A binder for this PilZ domain-containing protein from Novosphingobium has to cover a chemically mixed surface. Leucines, a valine and a proline offer greasy patches, but they lie among histidines, a tyrosine and charged side chains. The problem is to shield the nonpolar parts from water without crowding them or leaving polar groups buried with no partner.

Target sequence: MNRPFLQRRSRRQPVSLAAQCRTANGLRDQGEISDITAEGCCLRVTGLFFRVGMRLVIRPQGLEGLTGIVRWVSGNCAGVEFDCPLYTPVVDHLVRLHATFTPEWRAVG

Starting binder sequence: MSEEEEEEERFMRQLLMILREMRRRARERGISEEAVELAREYLEELREDPSEENARRLLRKYLRRIRRGGDELVRYFLRSIAAAVR

In silico complex, binder last:
Amino acid sequence: MNRPFLQRRSRRQPVSLAAQCRTANGLRDQGEISDITAEGCCLRVTGLFFRVGMRLVIRPQGLEGLTGIVRWVSGNCAGVEFDCPLYTPVVDHLVRLHATFTPEWRAVG
Amino acid sequence: MSEEEEEEERFMRQLLMILREMRRRARERGISEEAVELAREYLEELREDPSEENARRLLRKYLRRIRRGGDELVRYFLRSIAAAVR
């Protein structure tokens, strides 16, 4: 069924992916997802203050709104766990479409 | 609708959204409109019969039609989907 636990942790991929977020009480902000997996992401914002246990709707550029819960806060980032995992090919391609730099894995000279 | 059917529909919707994003960024990524349209056709045919056998058959069918070099992101998209079908 699934691969060893260590492979899932190594699947975190850096990205610069614009996202809108909204809190349960309707506050909105523009943010950036800085890494993403099928199960969650690290979200940065400038105007909202996050608390552990807060519920969010996150809409990454090019994707539907994703519901999730803040699991940790560190500096200007919040770690968000999605309620329903993303399909793995979707995560892979969001990263490829929105890479933060020209990584070696782009395979162009 | 069963939970499995809901999950399949959610994944298909997500895949179609990624394809729309590919089309939006096609000029800057060097992706041909033809390749994006072929990928859409692949997804539609796969949706009709999402078996592993059909996914592999469709992959071979469509990879022959999608050029190498310029459209590698689209070719990878199709391979990723076929590998995820069980």
């Amino acid at each position: 069924m699934n691969r060893p636990f260590l492979q899932r942790r190594s699947r975190r991929q850096p990205v610069s992916l614009a996202a809108q977020c909204r809190t349960a009480n309707g506050l909105r902000d523009q943010g950036e997802i800085s890494d993403i997996t099928a199960e969650g992401c690290c979200l940065r914002v400038t105007g909202l203050f996050f608390r552990v246990g807060m519920r969010l709707v996150i809409r990454p550029q090019g994707l539907e709104g994703l519901t999730g819960i803040v699991r940790w806060v560190s500096g200007n980032c919040a770690g968000v766990e999605f309620d329903c995992p993303l399909y793995t090919p979707v995560v892979d391609h969001l990263v490829r479409l929105h890479a933060t730099f020209t990584p070696e894995w782009r395979a162009v000279g | 609708m069963s939970e499995e059917e809901e999950e399949e529909e959610r994944f298909m919707r997500q895949l179609l959204m990624i394809l729309r994003e590919m089309r939006r960024r096609a000029r800057e990524r060097g992706i041909s409109e033809e390749a994006v349209e072929l990928a859409r056709e692949y997804l539609e045919e796969l949706r009709e019969d999402p078996s592993e056998e059909n996914a592999r058959r469709l992959l071979r069918k469509y990879l022959r039609r999608i050029r190498r070099g310029g459209d590698e992101l689209v070719r990878y998209f199709l391979r990723s989907i076929a590998a995820a079908v069980r």

The 86-residue binder uses its first and fourth helices to meet a helical stretch of the target, from Pro89 to His98, and the loops around Leu63 and Tyr87. All structures and outcomes here come from computation, with no laboratory measurement behind them. Each variant is made from the best design so far and compared with it, and changes are always to the binder.

The first variant is L15F/I18W/I81M. In the binder's first helix, Leu15 rests on the target's Tyr87 and Ile18 on its Val90 and Leu94, while Ile81 in the fourth helix grazes target Tyr87 and Pro89. For this variant, the predicted strength of binding shrinks sharply. No reliable bound arrangement emerges, so there are no new contacts to read. Two bulky rings may overfill the interface, though no single change can be blamed.

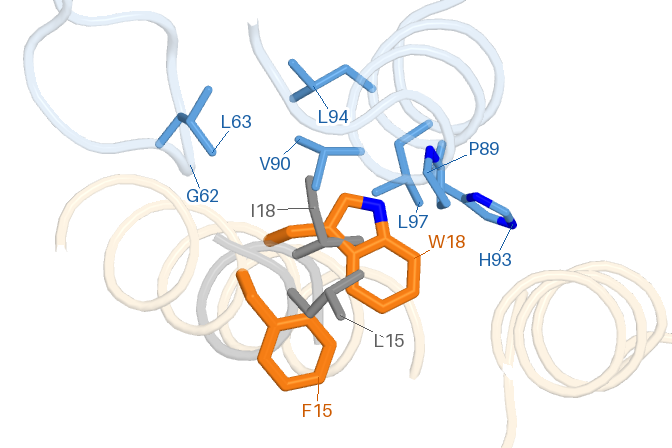
I18W and L15F, laid onto the earlier design's pose near target Pro89, Val90, His93 and Leu94, with old side chains gray, new ones orange and target residues blue. Throughout, dashed lines are the polar contacts of just the one model drawn; the discussion ignores those that don't recur across predictions.

In E21Y/F77L, the binder's Glu21 starts out against target Gly62 and Leu97, hydrogen bonded to His98. Its Phe77 lies on target His93, with a backbone hydrogen bond between them. The prediction for E21Y/F77L: a better binder. Tyr21 keeps the bond to His98 and adds contact with target Leu63 and Leu94, while Leu77 stays on His93 without the backbone bond. The binder also shifts, so that its Ser80 hydrogen bonds to target Asp92. Tyrosine plausibly suits this spot because its ring covers leucines while its hydroxyl can serve a polar partner, but the credit belongs to the pair. Both changes are carried forward.

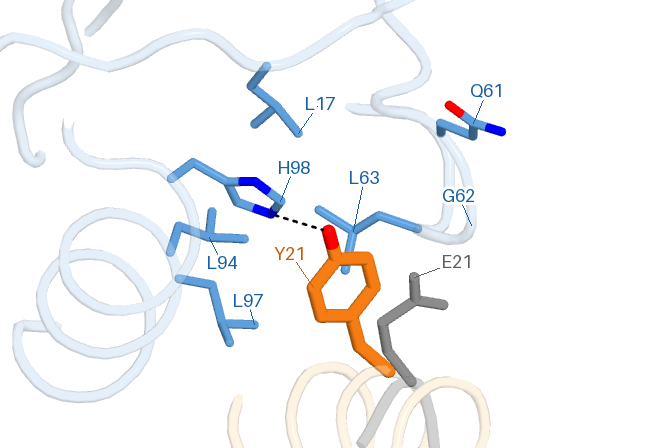
E21Y, with the old binder laid onto the new pose, beside target Gly62, Leu63, Leu94, Leu97 and His98.

E4M/L15Q/R25Y alters three residues of the first helix. Glu4 brushes the target's Asn2, Leu15 now lies against its Pro89, and Arg25 only just reaches its Leu97. When this variant is modeled, the complex with the target is greatly destabilized. The binder has no dependable placement. Of the three old residues, Leu15 has the firmest contact, so a polar amide there is a reasonable suspect.

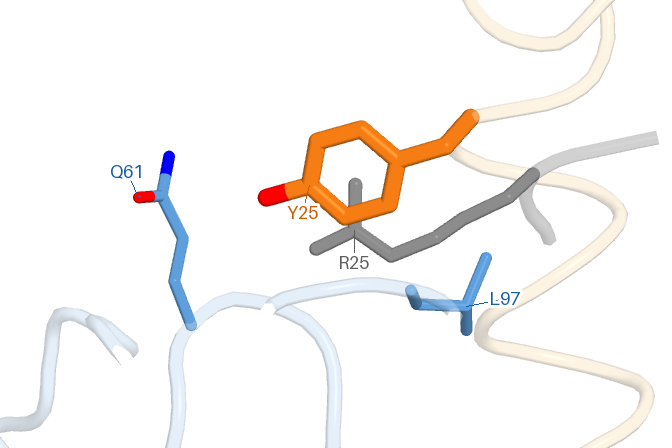
R25Y near target Gln61 and Leu97.

Next comes M17F/I18L/L73E. The binder's Met17 touches target Leu63, Glu64 and Val90, Ile18 touches Val90, His93 and Leu94, and Leu73 touches His93, Arg96 and Leu97. In this variant, predicted recognition of the target is improved over the best design so far. Phe17 lies on Leu63 and Glu64, Leu18 keeps the partners isoleucine had, and Glu73 moves to target Trp105. As the binder resettles, its Arg13 regains a salt bridge to target Glu64 that the starting design had. A flat ring on the loop and a leucine, which fits a helix more easily than isoleucine, may both help. All three changes are kept.

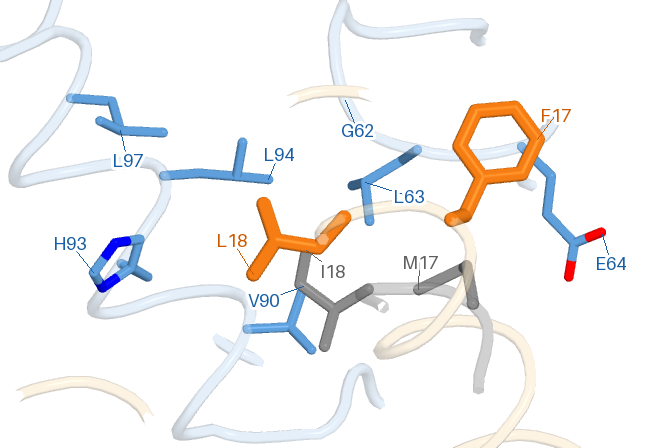
I18L and M17F among target Leu63, Glu64, Val90, His93 and Leu94.

F11M/R29Y/Y76P replaces Phe11, which sits on the target's Tyr87, Arg29, which sits on its Leu97, and Tyr76, which hydrogen bonds to its Arg96 and leans on that residue and Trp105. The strength of binding is predicted to shrink. Met11 and Tyr29 keep the old partners, but Pro76 retains only the packing on Arg96. The binder shifts, and its Tyr21 leaves target Leu94. Proline lacks the backbone NH that a helix needs, so it may distort the fourth helix.

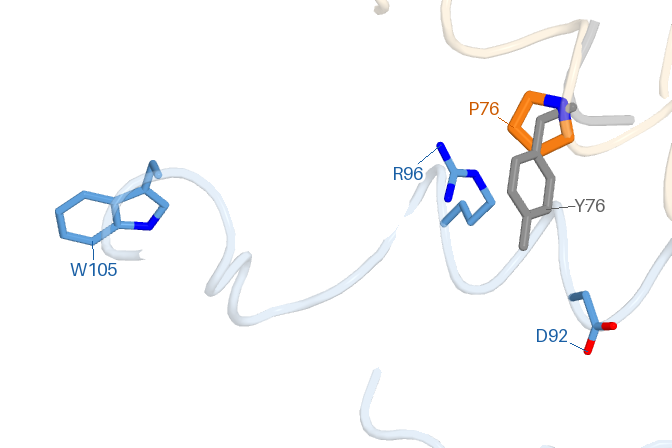
Y76P near target Asp92, Arg96 and Trp105.

In L15A/V85M/R86F, the binder gives up Leu15, now nestled against target Tyr87 and Val90, along with Val85 and Arg86, which skim the target near Pro4. The expected result is a worse binder. Ala15 hardly reaches Val90, and Met85 and Phe86 find no lasting partner. Shortening the leucine probably leaves a nonpolar patch uncovered, although the other changes could contribute.

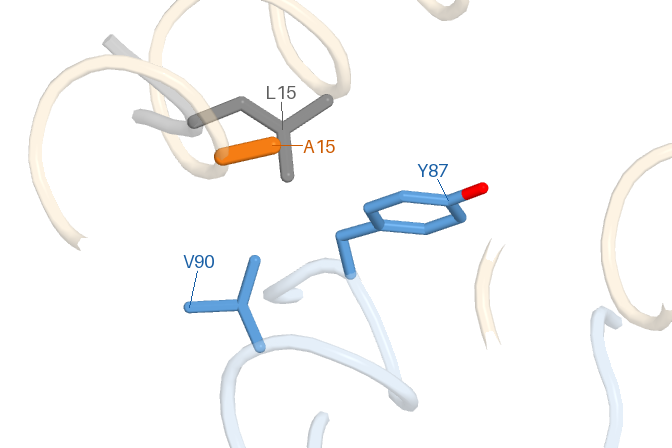
L15A beside target Tyr87 and Val90.

Y76D changes only the binder's Tyr76, with its hydrogen bond to target Arg96 and its contact with Trp105. When Y76D is modeled, the complex is essentially unaffected. Asp76 makes only glancing contact with Arg96, so the opposite charges form no salt bridge. Elsewhere, binder Glu73 gains target His93 and Leu97, while Tyr21 loses some packing. The ring at position 76 appears dispensable, which fits the idea that proline's trouble lies in the backbone. With no gain, Tyr76 stays.

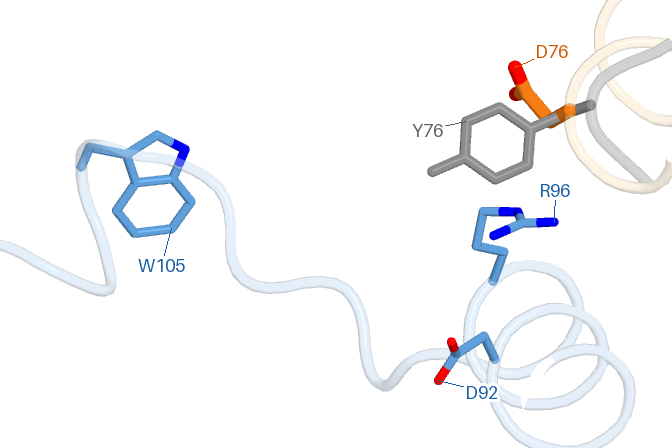
Y76D near target Asp92, Arg96 and Trp105.

F11L/F17Y/L18I involves Phe11 on the target's Tyr87, Phe17 on its Leu63 and Glu64, and Leu18 on its Val90, His93 and Leu94. Computed recognition of the target is far poorer than in the best design so far. Leu11 still meets Tyr87 and Tyr17 adds target Gly62, but Ile18 no longer reaches Leu94. Binder Tyr21 also loses Leu94, along with its hydrogen bond to target His98. Isoleucine branches closer to the backbone than leucine and may fit this arrangement less well, though it is not tested alone.

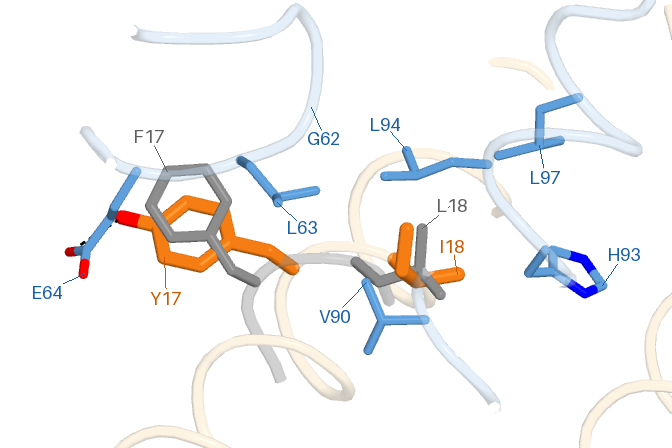
L18I and F17Y among target Gly62, Leu63, Glu64, Val90, His93 and Leu94.

F17Y/R86V adds a hydroxyl to the binder's Phe17, on target Leu63 and Glu64, and replaces the terminal Arg86, which brushes target Asn2 and Pro4. For this variant, the modeled strength of binding shrinks. Tyr17 has the same partners as phenylalanine, and Val86 has no steady one. The contacts do little to explain the loss, but an unpaired hydroxyl or the removal of a positive charge could be responsible.

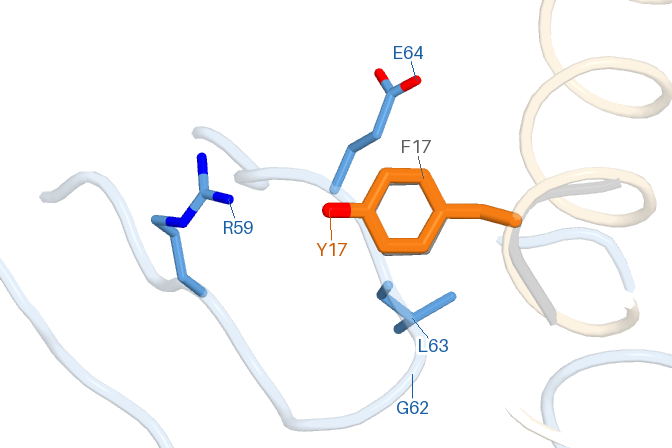
F17Y beside target Arg59, Gly62, Leu63 and Glu64.

L77F puts the original phenylalanine back in place of the binder's Leu77, which rests on target His93. The prediction for L77F: a much worse binder. Phe77 still touches His93, but in the first helix Arg13 loses its packing on target Glu64 and Tyr21 loses Leu94. The larger ring may keep the rest of the binder from seating closely. Because this change is made alone, it shows that leucine is favored here in the current design.

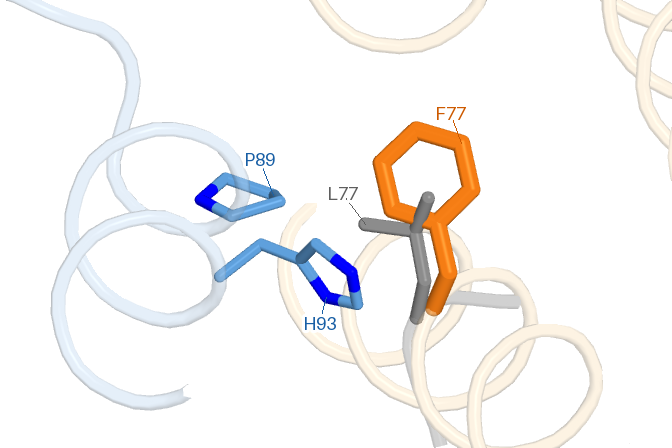
L77F beside target Pro89 and His93.

L18E places an acid where the binder's Leu18 covers target Val90, His93 and Leu94. When L18E is modeled, the complex is strongly destabilized. Glu18 hydrogen bonds to His93, as does binder Glu73, but it abandons Val90 and Leu94, and binder Tyr21 loses its hold on Leu94 and His98. A carboxylate is costly to take out of water, and the new hydrogen bonds apparently cannot repay that cost or replace the nonpolar packing.

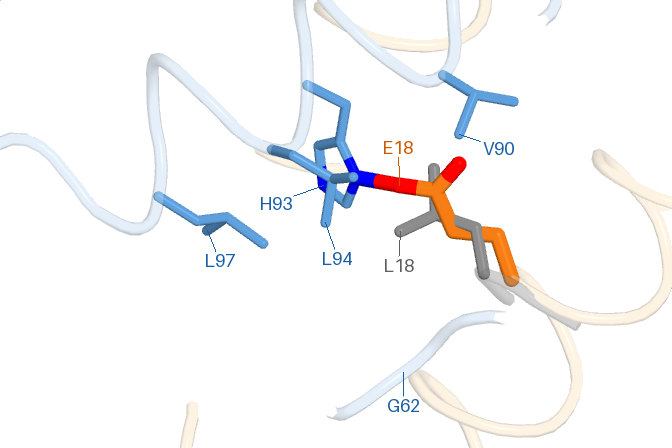
L18E among target Val90, His93, Leu94 and Leu97.

R13K/R86L exchanges the binder's Arg13, salt bridged to target Glu64, and its Arg86, loosely near target Asn2 and Pro4. Predicted recognition of the target is much poorer than in the best design so far. Lys13 preserves both the bridge and the packing, while Leu86 makes no stable contact. So large a drop is not evident from the contacts, and either lost arginine might matter.

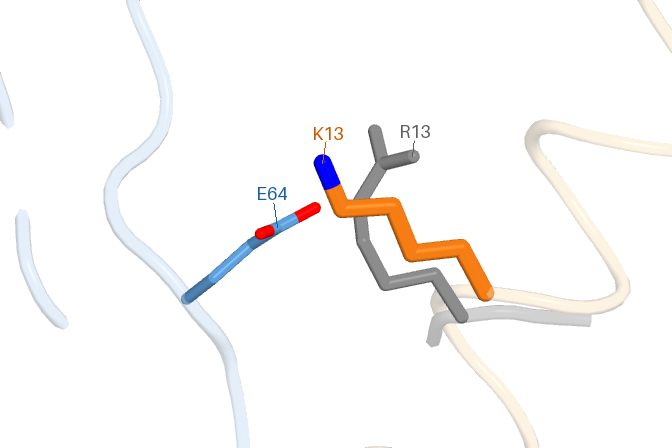
R13K beside target Glu64.

In L15R/R79L, Leu15 is the binder residue lying on target Tyr87 and Val90, whereas Arg79 has no regular contact with the target. The predicted strength of binding shrinks steeply. No trustworthy complex is obtained. A long, charged side chain on a nonpolar patch is the likelier cause. Every variant that replaces Leu15 has fared worse, though always with other changes alongside.

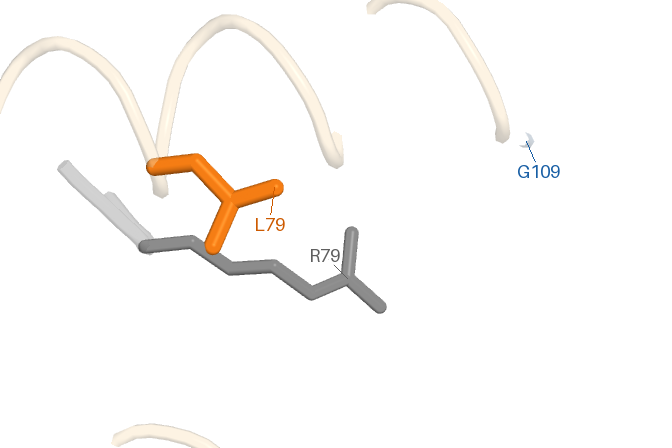
R79L, laid onto the earlier design's pose, near target Gly109.

F11R puts a charged residue in place of the binder's Phe11, which lies on target Tyr87. The prediction for F11R: a better binder. Arg11 rests on the same tyrosine, and no other contact changes, so the reason is uncertain. Arginine's flat, positive end can lie against an aromatic ring while remaining comfortable in water, a combination that phenylalanine, methionine and leucine lack. Arg11 is carried forward.

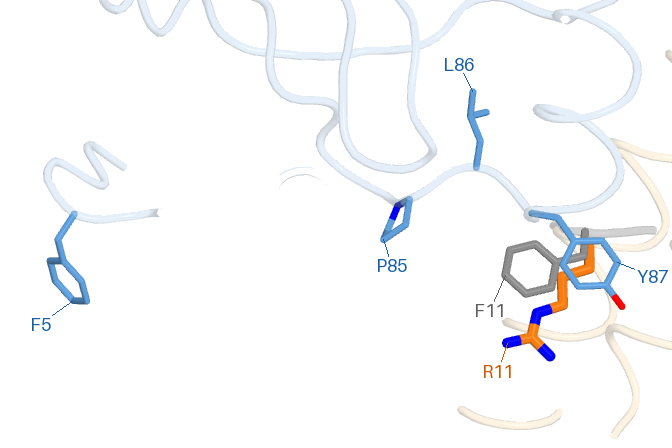
F11R near target Phe5, Pro85, Leu86 and Tyr87.

R11F/M22F/V85N changes the binder's Arg11 on target Tyr87, Met22 on target His93, and Val85 at the fringe of Tyr87. When this variant is modeled, the complex is severely destabilized. Each new residue keeps the old partner, but binder Leu18 loses target Leu94. Giving up Arg11 presumably costs something, and Phe22 may add crowding at His93, as Phe77 seems to do.

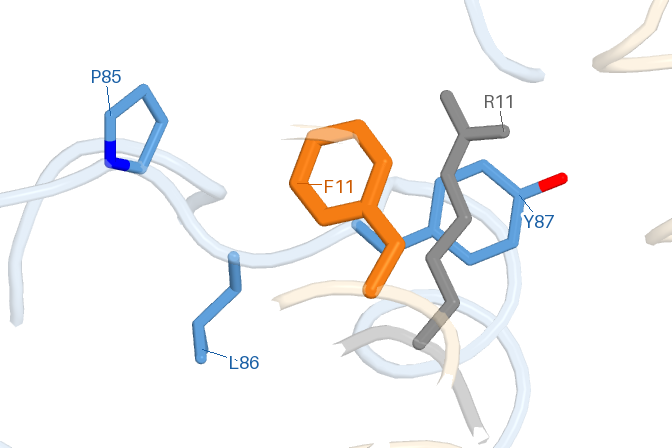
R11F beside target Pro85, Leu86 and Tyr87.

E34R/V36I/G70P alters Glu34 and Val36 in the binder's second helix and Gly70 in a loop, none in steady contact with the target. Computed recognition is about equal to that of the best design so far. The new residues also stay clear of the target, which probably explains the indifference, and they are not kept.

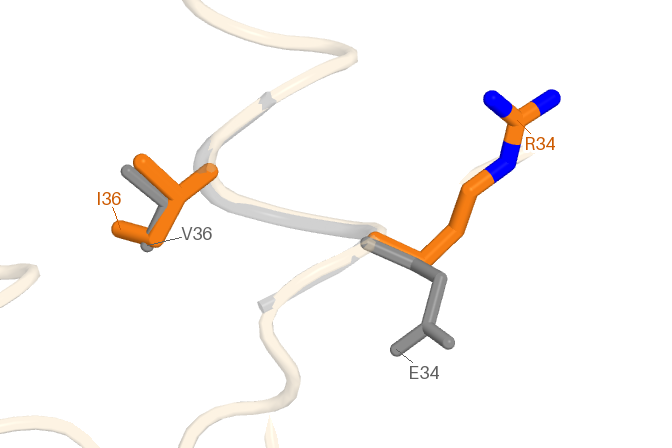
E34R and V36I, with no target residue close enough to be drawn.

I81L swaps the binder's Ile81, resting on target Pro89, for its isomer. For I81L, the expected strength of binding shrinks. Leu81 touches Tyr87 as well as Pro89, so an added contact need not be an improvement. Isoleucine's shape may simply fit better here, although the contacts do not show why.

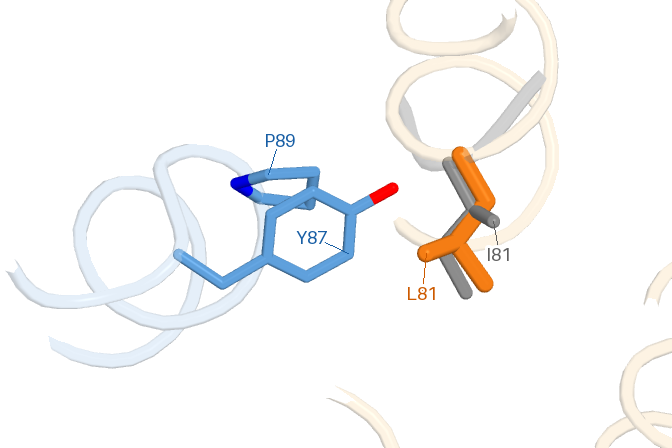
I81L beside target Tyr87 and Pro89.

E6R reverses the charge of the binder's Glu6, which has no lasting target partner. The prediction for E6R: no real change in binding. Arg6 finds no partner either, suggesting that extra positive charge does little away from the interface. Glu6 remains.

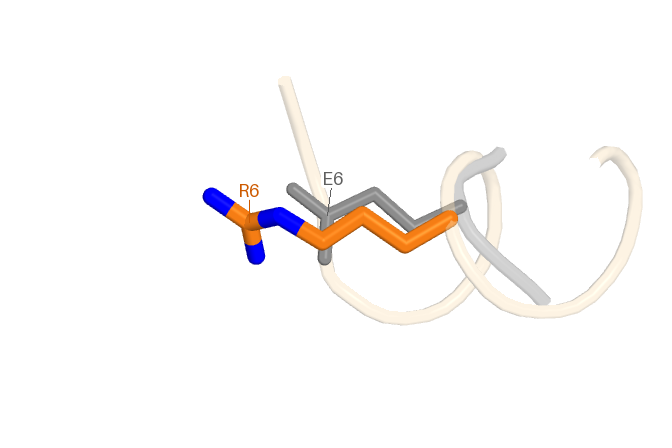
E6R, with no target residue near enough to be shown.

E8F puts an aromatic ring in place of the binder's Glu8, which also lacks steady contact with the target. When E8F is modeled, the complex is much as before. Phe8 does not engage the target and so presumably has nothing there to shield from water. The change is not adopted.

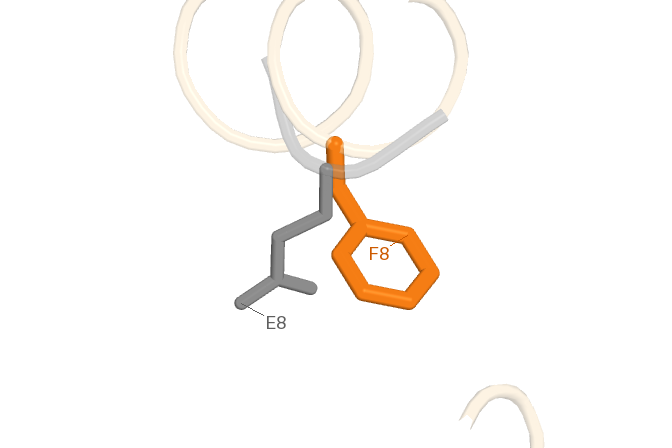
E8F, with no target residue within drawing range.

The best design overall is the F11R variant, which differs from the start by F11R/M17F/I18L/E21Y/L73E/F77L. It is predicted to bind far better than the starting design, and its interface is modeled with confidence.

Final binder sequence: MSEEEEEEERRMRQLLFLLRYMRRRARERGISEEAVELAREYLEELREDPSEENARRLLRKYLRRIRRGGDEEVRYLLRSIAAAVR

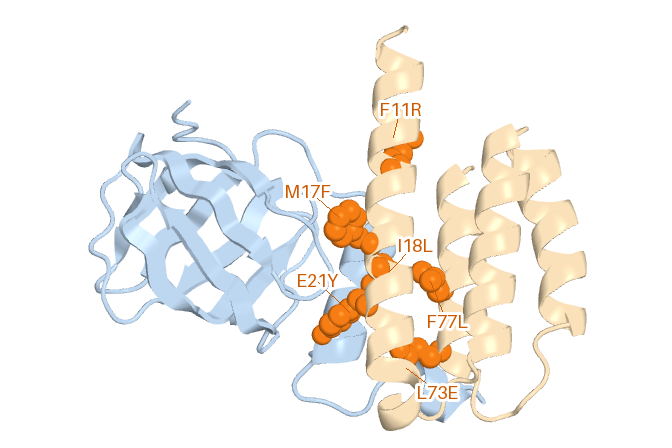
The whole final complex, with the target pale blue, the binder pale orange and the side chains that differ from the start as orange spheres.

For this target, the predictions favor a nonpolar center of moderate-sized side chains. Binder Leu15 covers target Tyr87 and Val90, Leu18 covers His93 and Leu94, Leu77 and Met22 flank His93, and Ile81 meets Pro89. Single changes support the choices at positions 18, 77 and 81, while the evidence at 15 and 22 comes from combinations. Aromatic rings are favored toward the target's Gly62 to Glu64 loop, with binder Phe17 on Leu63 and Glu64, and Tyr21 spanning Gly62 and Leu97 while hydrogen bonding to His98, though neither is tested alone. At the edge, the favored design places binder Arg11 on target Tyr87 and Arg13 against Glu64, and its unaltered Gln14 hydrogen bonds to the backbone of Tyr87.

The predictions argue against charge or large rings in the nonpolar center and, more tentatively, against proline within the fourth helix or hydrophobic replacements for binder Arg86. Position 76 tolerates an aspartate, and changes confined to residues that never meet the target offer no predicted gain. Many of the poorer variants lose contact with target Leu94, so it is worth checking that patch after any change, even one made on another helix.